# Mutations in a minibinder against a Pseudonocardiaceae carrier domain-containing protein

The target is a carrier domain-containing protein from Pseudonocardiaceae.

Target sequence: MTIAPSKSGLSTEQLVATLAELMTQGGFPTTARELNENLDALYDKWELDSLGHLDLMVALGNRFGVTITDADAEELKTPTATLHFLTTVLRVDS

Starting minibinder sequence: SRSREEQREAARRILRLALRVLAGEEELYDEAMRELDELLEDPDLEPRIRRVAERVRRRLEAFRAR

The predicted pose of the binder on its target:
Amino acid sequence: MTIAPSKSGLSTEQLVATLAELMTQGGFPTTARELNENLDALYDKWELDSLGHLDLMVALGNRFGVTITDADAEELKTPTATLHFLTTVLRVDS
Amino acid sequence: SRSREEQREAARRILRLALRVLAGEEELYDEAMRELDELLEDPDLEPRIRRVAERVRRRLEAFRAR
Repeated sequence: MTIAPSKSGLSTEQLVATLAELMTQGGFPTTARELNENLDALYDKWELDSLGHLDLMVALGNRFGVTITDADAEELKTPTATLHFLTTVLRVDS
Repeated sequence: SRSREEQREAARRILRLALRVLAGEEELYDEAMRELDELLEDPDLEPRIRRVAERVRRRLEAFRAR
């Protein structure tokens, strides 16, 4: 076992599932599987425009209770960047 | 009333305000809610923008209540 799981219940797998859920709720259907296969793609692959992207950033900040500034949002253009940000601010075990 | 592009710009401004409220600038809450109310009062609001505005409103209200 190379990484000890946390009792917090949050994992990278759960973050991906939540990201897919929030994207879908915002009107941009996807699944955890599709995100995992396309983590480095720009969000325009899912047709997220600037409005949809900001909506997603608000949803993420609210769901996880984390701060996402305008500057952060400008950097969070892919699922990979988003997950890296979330794991950093939440200290999620992967 | 507002054109579709003006509606989208208003919605983006509101979403940026929401990010700041959620980040702890709670003094901006009333401004964000007022802007949401003004946007939602437009009977010609694009349905997608209406859904986004309603979702953000619920999120801000839930945040404040906690």

All structures and binding changes here are computed predictions rather than measurements.

## Round 1

Mutating binder alanine 11 to lysine is predicted to make the starting design, the current lead, far less sticky toward the target. Ala11, in the first helix, only grazes target Leu51, and the lysine variant has no reliable docked arrangement. A long, charged side chain probably fits poorly beside this leucine. The mutation is dropped.

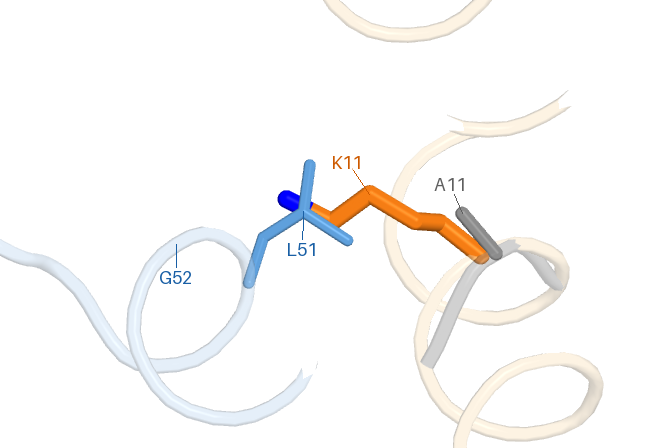
Alanine 11 to lysine, overlaid on the earlier pose near target Leu51 and Gly52, with the old side chain gray, the new one orange and target residues blue. Here and below, any dashes link polar atoms that lie close in one sampled model; a bond that most other predictions lack is treated as absent in the text.

## Round 2

With binder alanine 23 changed to lysine, predicted affinity is far below that of the current lead. Ala23, farther along the first helix, rests against Thr67 in a target loop. The variant cannot be placed with confidence, perhaps because lysine needs more room than the loop allows, and it is discarded.

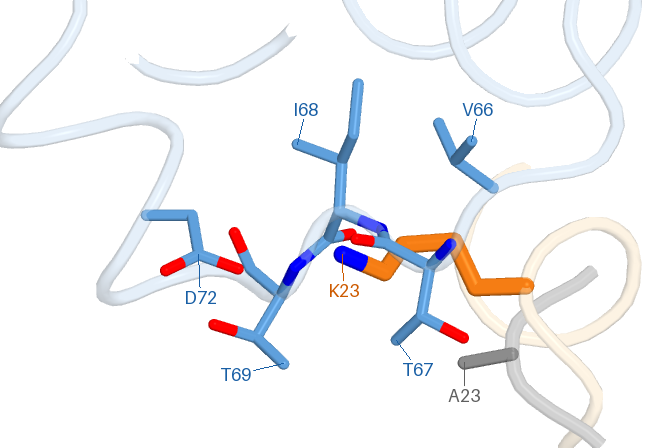
Alanine 23 to lysine, overlaid on the earlier pose beside target Thr67, Ile68 and Thr69.

## Round 3

Once binder alanine 18 becomes arginine, the modelled interaction weakens sharply. This first-helix alanine sits at the edge of target Val58, and no dependable complex emerges with arginine. Valine offers nothing to offset a bulky positive group, which may explain the loss. Ala18 stays.

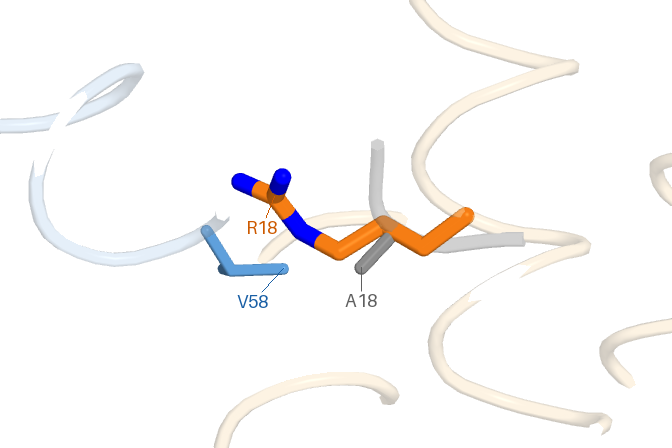
Alanine 18 to arginine, with target Val58.

## Round 4

One would expect the variant with binder alanine 11 changed to arginine to bind far more weakly than the current lead. As with lysine, a light touch on target Leu51 gives way to an uncertain pose. Both results suggest that long, basic side chains do not suit this position, despite the nearby target Asp49. The lead stands.

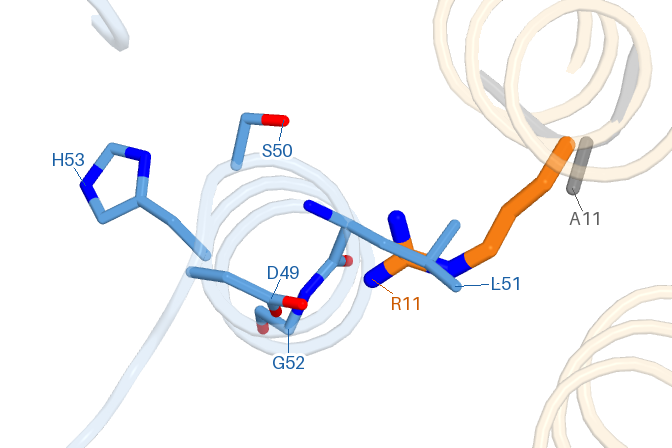
Alanine 11 to arginine, overlaid on the earlier pose near target Asp49, Leu51 and Gly52.

## Round 5

Together, binder arginine 16 to isoleucine, arginine 48 to phenylalanine and arginine 55 to alanine leave the design far less sticky in the prediction. In the first helix, Ile16 still meets target Asp70 but no longer Leu54. In the third, Phe48 trades a salt bridge with target Asp49 for packing against Phe28 and Leu51, while Ala55 gives up the salt bridge to target Asp55. The lost charge pairing plausibly outweighs the new hydrophobic contact, although no mutation is isolated. None is kept.

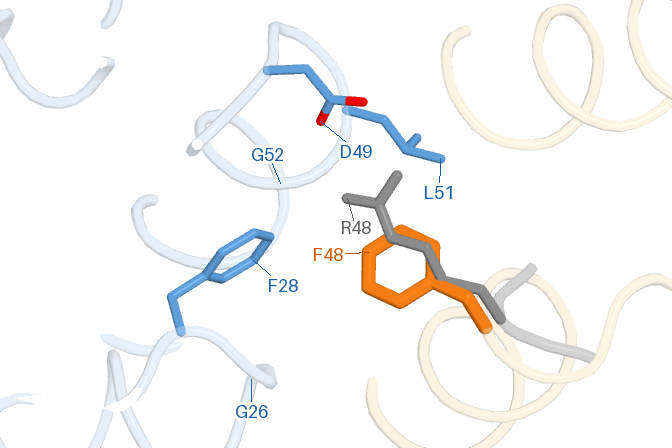
Arginine 48 to phenylalanine, with target Phe28, Asp49 and Leu51.

## Round 6

The variant with binder arginine 12 changed to glutamate has a higher predicted affinity than the current lead. Glu12, in the first helix, lies against target Ser50, Leu51 and Leu54 as arginine did, but lacks its hydrogen bond to Ser50. Elsewhere, binder Ala11 settles onto target Leu51, and binder Leu19 and Arg20 reach target Asp70. These target serine and leucine residues appear to begin a helix, where a negative charge is generally favorable, so glutamate may help the binder seat better. This variant becomes the current lead.

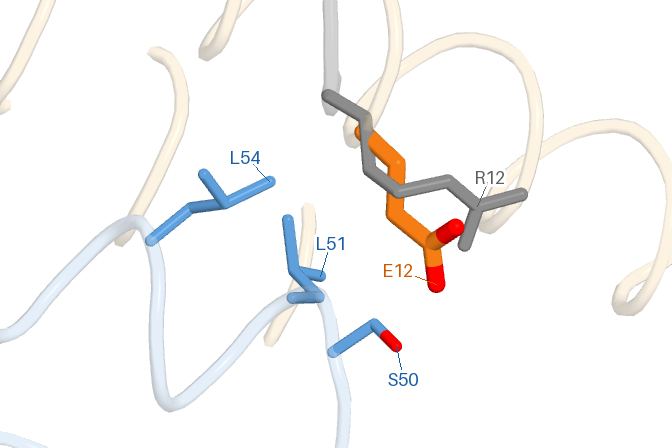
Arginine 12 to glutamate, with target Ser50, Leu51 and Leu54.

## Round 7

When binder leucine 22 is replaced by tyrosine, the computed interaction weakens. Leu22, in the first helix, only brushes target Val58 and Thr67, whereas Tyr22 leans on Asn62. Other contacts shift both ways: binder Glu12 gains a hydrogen bond to target Ser50, but the packing gained in round 6 disappears. The ring may nudge the helix out of place. Leu22 is retained.

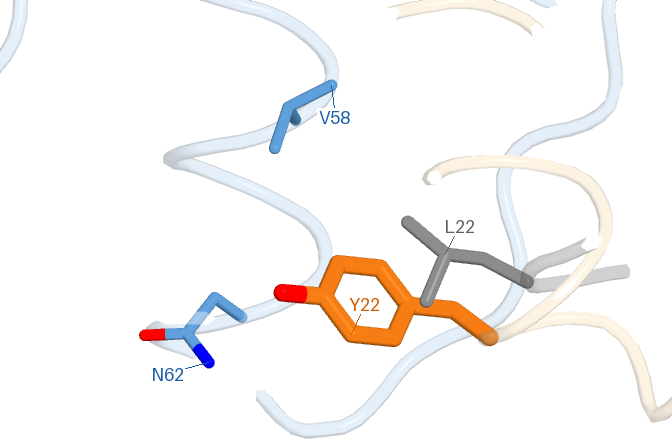
Leucine 22 to tyrosine, with target Val58 and Asn62.

## Round 8

Combining binder arginine 8 to aspartate, glutamate 12 to arginine and leucine 19 to methionine is expected to loosen binding relative to the current lead. Asp8, in the first helix, puts a negative charge near target Asp49. Arg12 keeps the same packing partners but undoes round 6, and Met19 stays on target Val58 and Thr69 while exchanging Asp70 for Ile68. Repulsion and the reversion could both contribute, and methionine cannot be judged separately. The lead is unchanged.

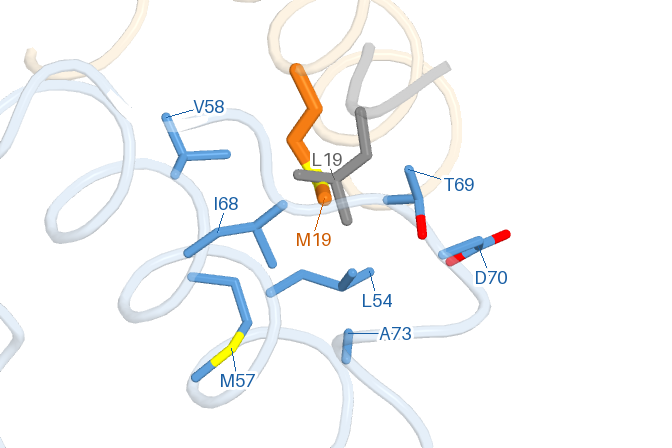
Leucine 19 to methionine, with target Val58, Ile68, Thr69 and Asp70.

## Round 9

In the model, binder glutamate 12 to leucine, arginine 48 to alanine and valine 52 to leucine render the design much less sticky. Leu12 loses touch with target Leu54, and Ala48 cannot pair with target Asp49. Leu52, in the third helix, adds target Leu51 to its contact with Asp55. As in round 5, extra hydrophobic packing seems a poor substitute for charged groups near target Asp49 and Ser50. The set is rejected.

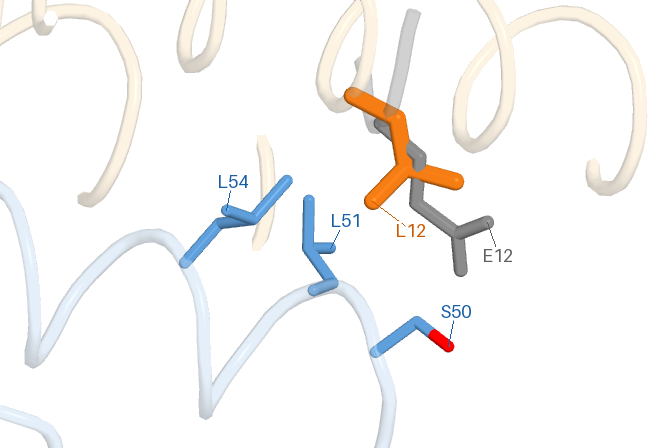
Glutamate 12 to leucine, with target Ser50, Leu51 and Leu54.

## Round 10

With binder alanine 11 changed to valine, arginine 16 to leucine and leucine 19 to aspartate, predicted affinity falls far below the current lead's. The original residues contact target Leu51, Leu54 and Val58, respectively, but the variant has no trustworthy pose. Asp19 is a reasonable suspect, since it brings a negative charge between hydrophobic Val58 and acidic Asp70 of the target, though the effects cannot be separated. All are dropped.

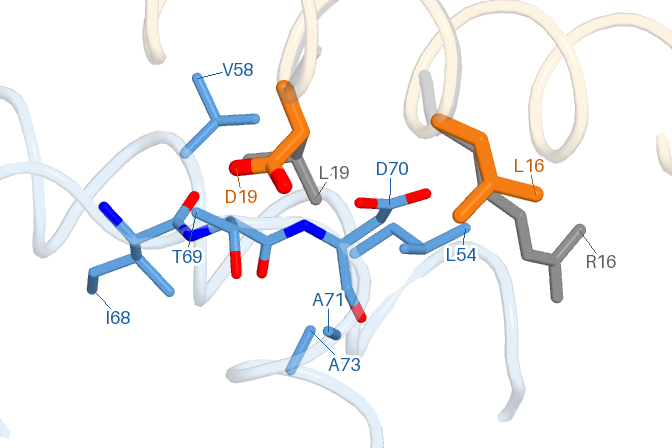
Leucine 19 to aspartate and arginine 16 to leucine, overlaid on the earlier pose near target Leu54, Val58 and Asp70.

## Round 11

Once binder valine 56 is changed to asparagine, the predicted interaction persists about unaltered. Val56, in the third helix, hardly reaches target Asp55 and Val58, whereas Asn56 hydrogen-bonds to Asp55. Binder Glu12 also bonds to target Ser50, but binder Leu19 and Arg20 leave target Asp70, and binder Arg59 leaves target Val58. Gains and losses apparently cancel, and the current lead keeps its place.

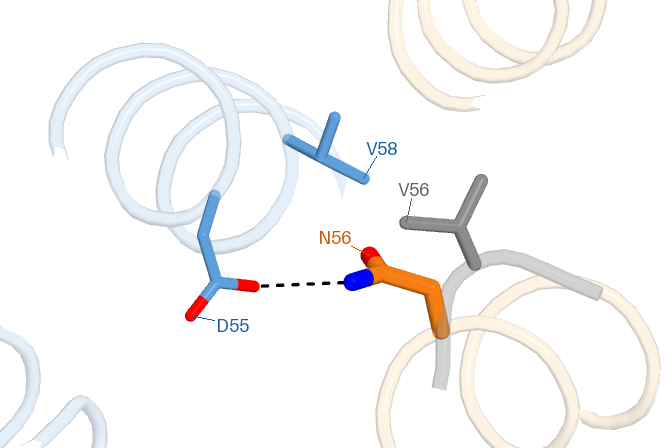
Valine 56 to asparagine, with target Asp55 and Val58.

## Round 12

One would expect a variant carrying binder arginine 16 to asparagine, alanine 23 to histidine and valine 52 to tryptophan to bind far more weakly than the current lead. The replaced residues lie against target Leu54, Thr69 and Asp55, respectively, and the new complex cannot be modelled with confidence. Rings in place of small side chains at binder positions 23 and 52 may crowd the interface. The variant is set aside.

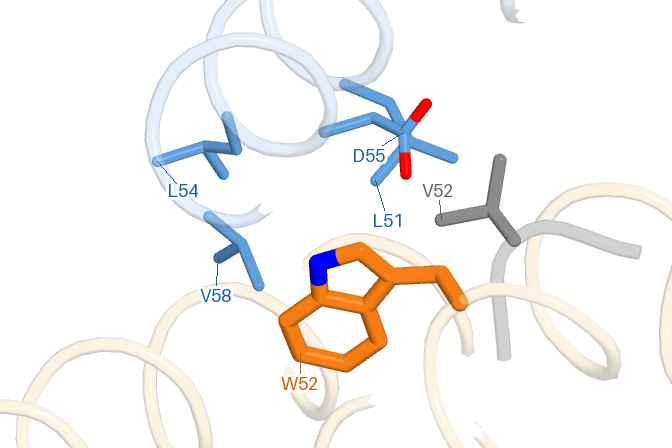
Valine 52 to tryptophan, with target Leu51, Leu54, Asp55 and Val58.

## Round 13

Binder alanine 53 to leucine, arginine 59 to asparagine and glutamate 61 to isoleucine, all in the third helix, make the design less sticky in the prediction. Positions 53 and 61 have no consistent target contact before or after. Asn59 preserves arginine's hydrogen bond and packing with target Asn62 but no longer reaches Val58. The shorter reach may matter, although indirect effects of the other mutations remain possible. None is adopted.

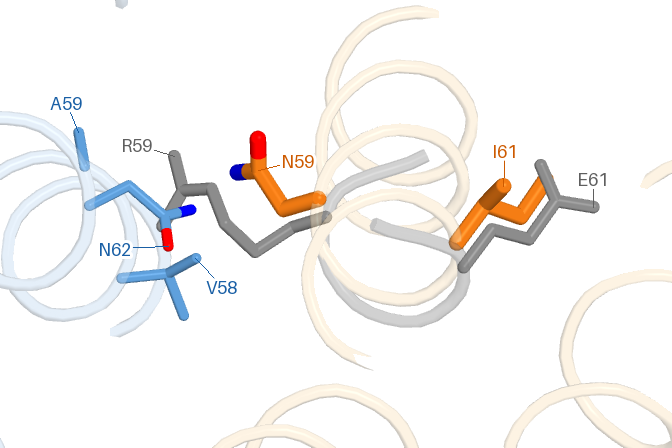
Arginine 59 to asparagine and glutamate 61 to isoleucine, with target Val58, Ala59 and Asn62.

## Round 14

With binder alanine 23 changed to glycine, computed affinity is lower than the current lead's. Alanine's methyl group rests on target Thr69, while glycine only skims Thr67 and Thr69, and binder Arg20 slips off target Asp70. Reduced packing and glycine's weaker helix preference could each be responsible. The lead keeps alanine.

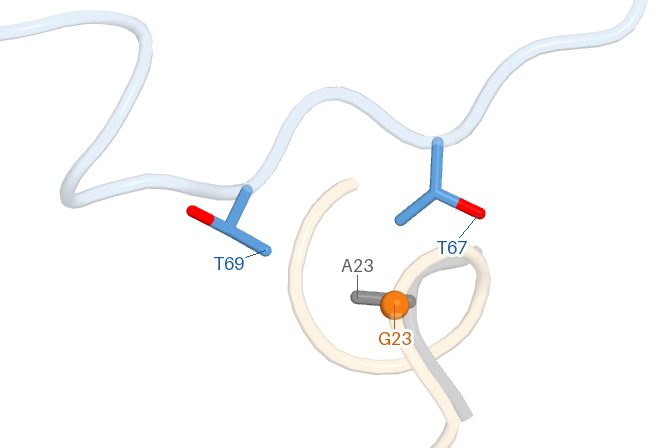
Alanine 23 to glycine, with target Thr67 and Thr69.

## Round 15

When binder arginine 59 to asparagine is introduced alone, the modelled interaction weakens. Asn59 still touches target Asn62, but the hydrogen bond to it and the packing on Val58 are gone. This mutation could therefore account for the decline in round 13, and arginine's length appears useful for spanning this target helix. Arg59 stays.

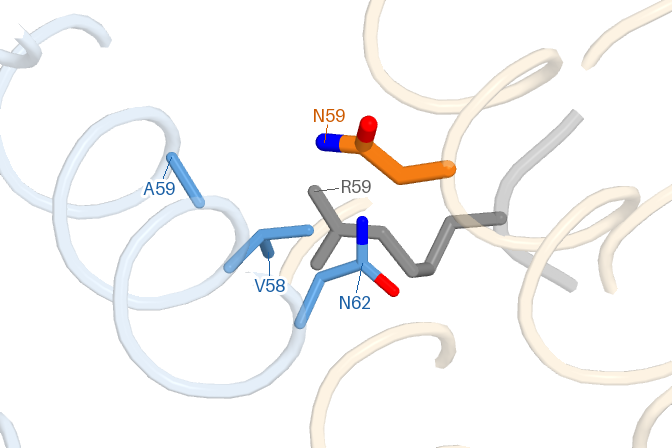
Arginine 59 to asparagine, with target Val58, Ala59 and Asn62.

## Round 16

Binder leucine 22 to tyrosine, arginine 48 to histidine and arginine 59 to asparagine are together expected to bind the target far more weakly than the current lead does. Tyr22 makes only glancing contacts, and Asn59 again holds only target Asn62. His48 loses the salt bridge to target Asp49 and scarcely reaches Leu51. Tyr22 and Asn59 are each unfavorable alone, and the missing salt bridge probably adds to the cost. The lead stands.

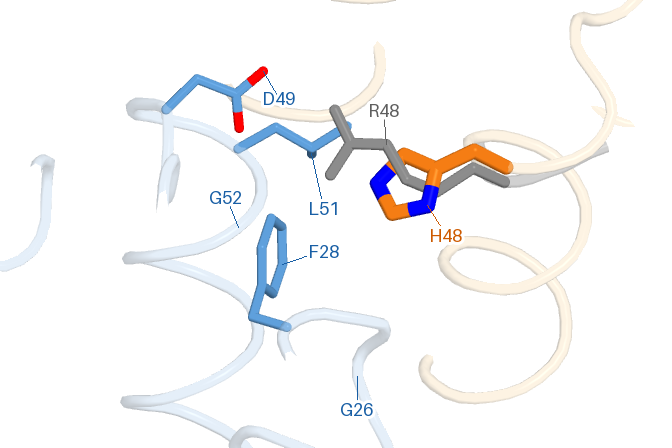
Arginine 48 to histidine, with target Phe28, Asp49 and Leu51.

## Round 17

The prediction makes the design far less sticky with binder arginine 8 to leucine, leucine 19 to lysine and arginine 59 to lysine. Leu8 packs against target Leu51, and binder Arg4 picks up a salt bridge to target Asp49. However, Lys19 exchanges packing on target Val58, Thr69 and Asp70 for a hydrogen bond to the Ile68 backbone, and Lys59 makes only faint contact with target Asn62. Uncovering target Val58 from both sides may be the main cost. The mutations are discarded.

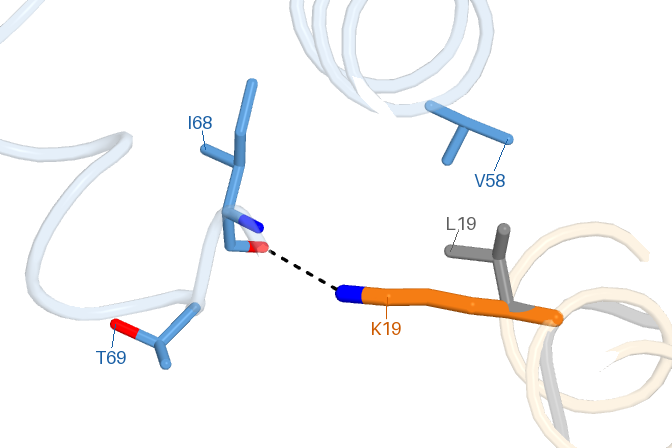
Leucine 19 to lysine, with the old binder overlaid on the new pose near target Val58, Ile68 and Thr69.

## Round 18

With binder leucine 22 changed to glutamine, alanine 23 to glycine and valine 56 to asparagine, predicted affinity exceeds the current lead's. Where leucine made little contact, Gln22 hydrogen-bonds to target Asn62 and the backbone of Val58. Gly23 gives up packing on target Thr69, and Asn56 again bonds to target Asp55. Binder Glu12 gains hydrogen bonds to target Ser50 and the Leu51 backbone, although binder Leu19 and Arg20 leave target Asp70.

Since Gly23 alone is unfavorable and Asn56 alone is neutral, glutamine's amide is a plausible source of the gain, but it is never tested alone and the mutations may cooperate. This variant becomes the current lead.

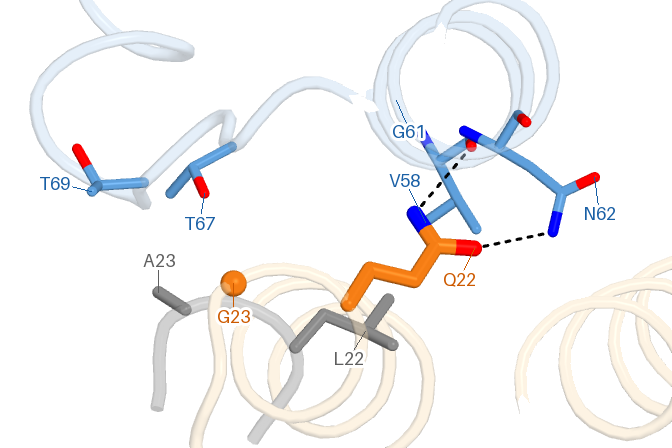
Leucine 22 to glutamine and alanine 23 to glycine, with target Val58, Asn62, Thr67 and Thr69.

## Round 19

Once binder arginine 16 becomes leucine, the computed interaction remains about the same. Arg16 lies against target Leu54 and Asp70, and Leu16 keeps only Leu54. Nonpolar contact with that leucine may be sufficient here, with the positive charge adding little. The current lead is retained.

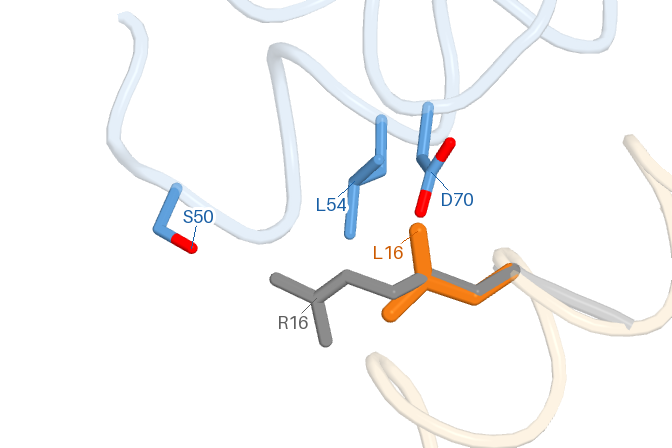
Arginine 16 to leucine, with target Ser50, Leu54 and Asp70.

## Final design and target preferences

The best design overall is the round 18 variant, which carries binder arginine 12 to glutamate, leucine 22 to glutamine, alanine 23 to glycine and valine 56 to asparagine. It is predicted to bind far better than the starting design, with a confidently modelled interface.

Final sequence: SRSREEQREAAERILRLALRVQGGEEELYDEAMRELDELLEDPDLEPRIRRVAERNRRRLEAFRAR

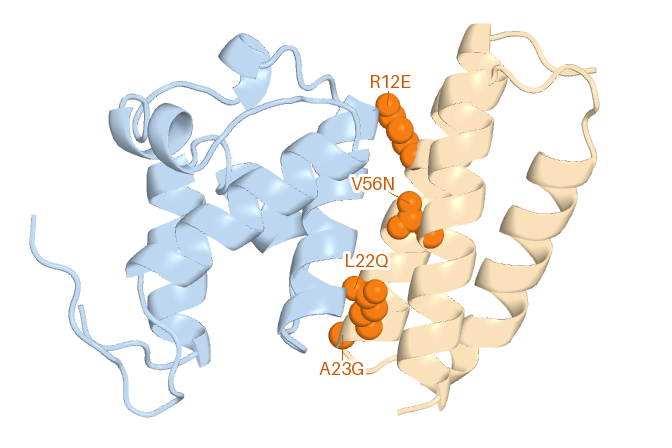
The whole final complex, with the target pale blue, the binder pale orange and side chains that differ from the start as orange spheres.

The predictions favor a nonpolar center, with binder Leu15 on target Leu54 and Leu19 on target Met57, Val58 and Ile68. Small alanines suit binder positions 11 and 18, against target Leu51 and Val58, and binder Val52 covers target Leu51 and Asp55. Binder position 16 accepts arginine or leucine.

Around this center, the predictions favor matched polar groups. Glutamate is preferred to arginine at binder position 12, beside target Ser50 and the Leu51 backbone. Binder Arg8 and Arg48 pair with target Asp49, while binder Arg55 and Arg59 pair with target Asp55, and Arg59 also extends to Val58 and Asn62. Binder Gln22 bonds to target Asn62, with a benefit seen only alongside Gly23 and Asn56.

The predictions argue against long, basic side chains at binder positions 11, 18 and 23, tyrosine at 22 and asparagine at 59. With less certainty, because the evidence comes from combined mutations, they also disfavor a charge at binder position 19, an acid at 8, tryptophan at 52 and removal of the arginines at 48 and 55 that meet the target's aspartates.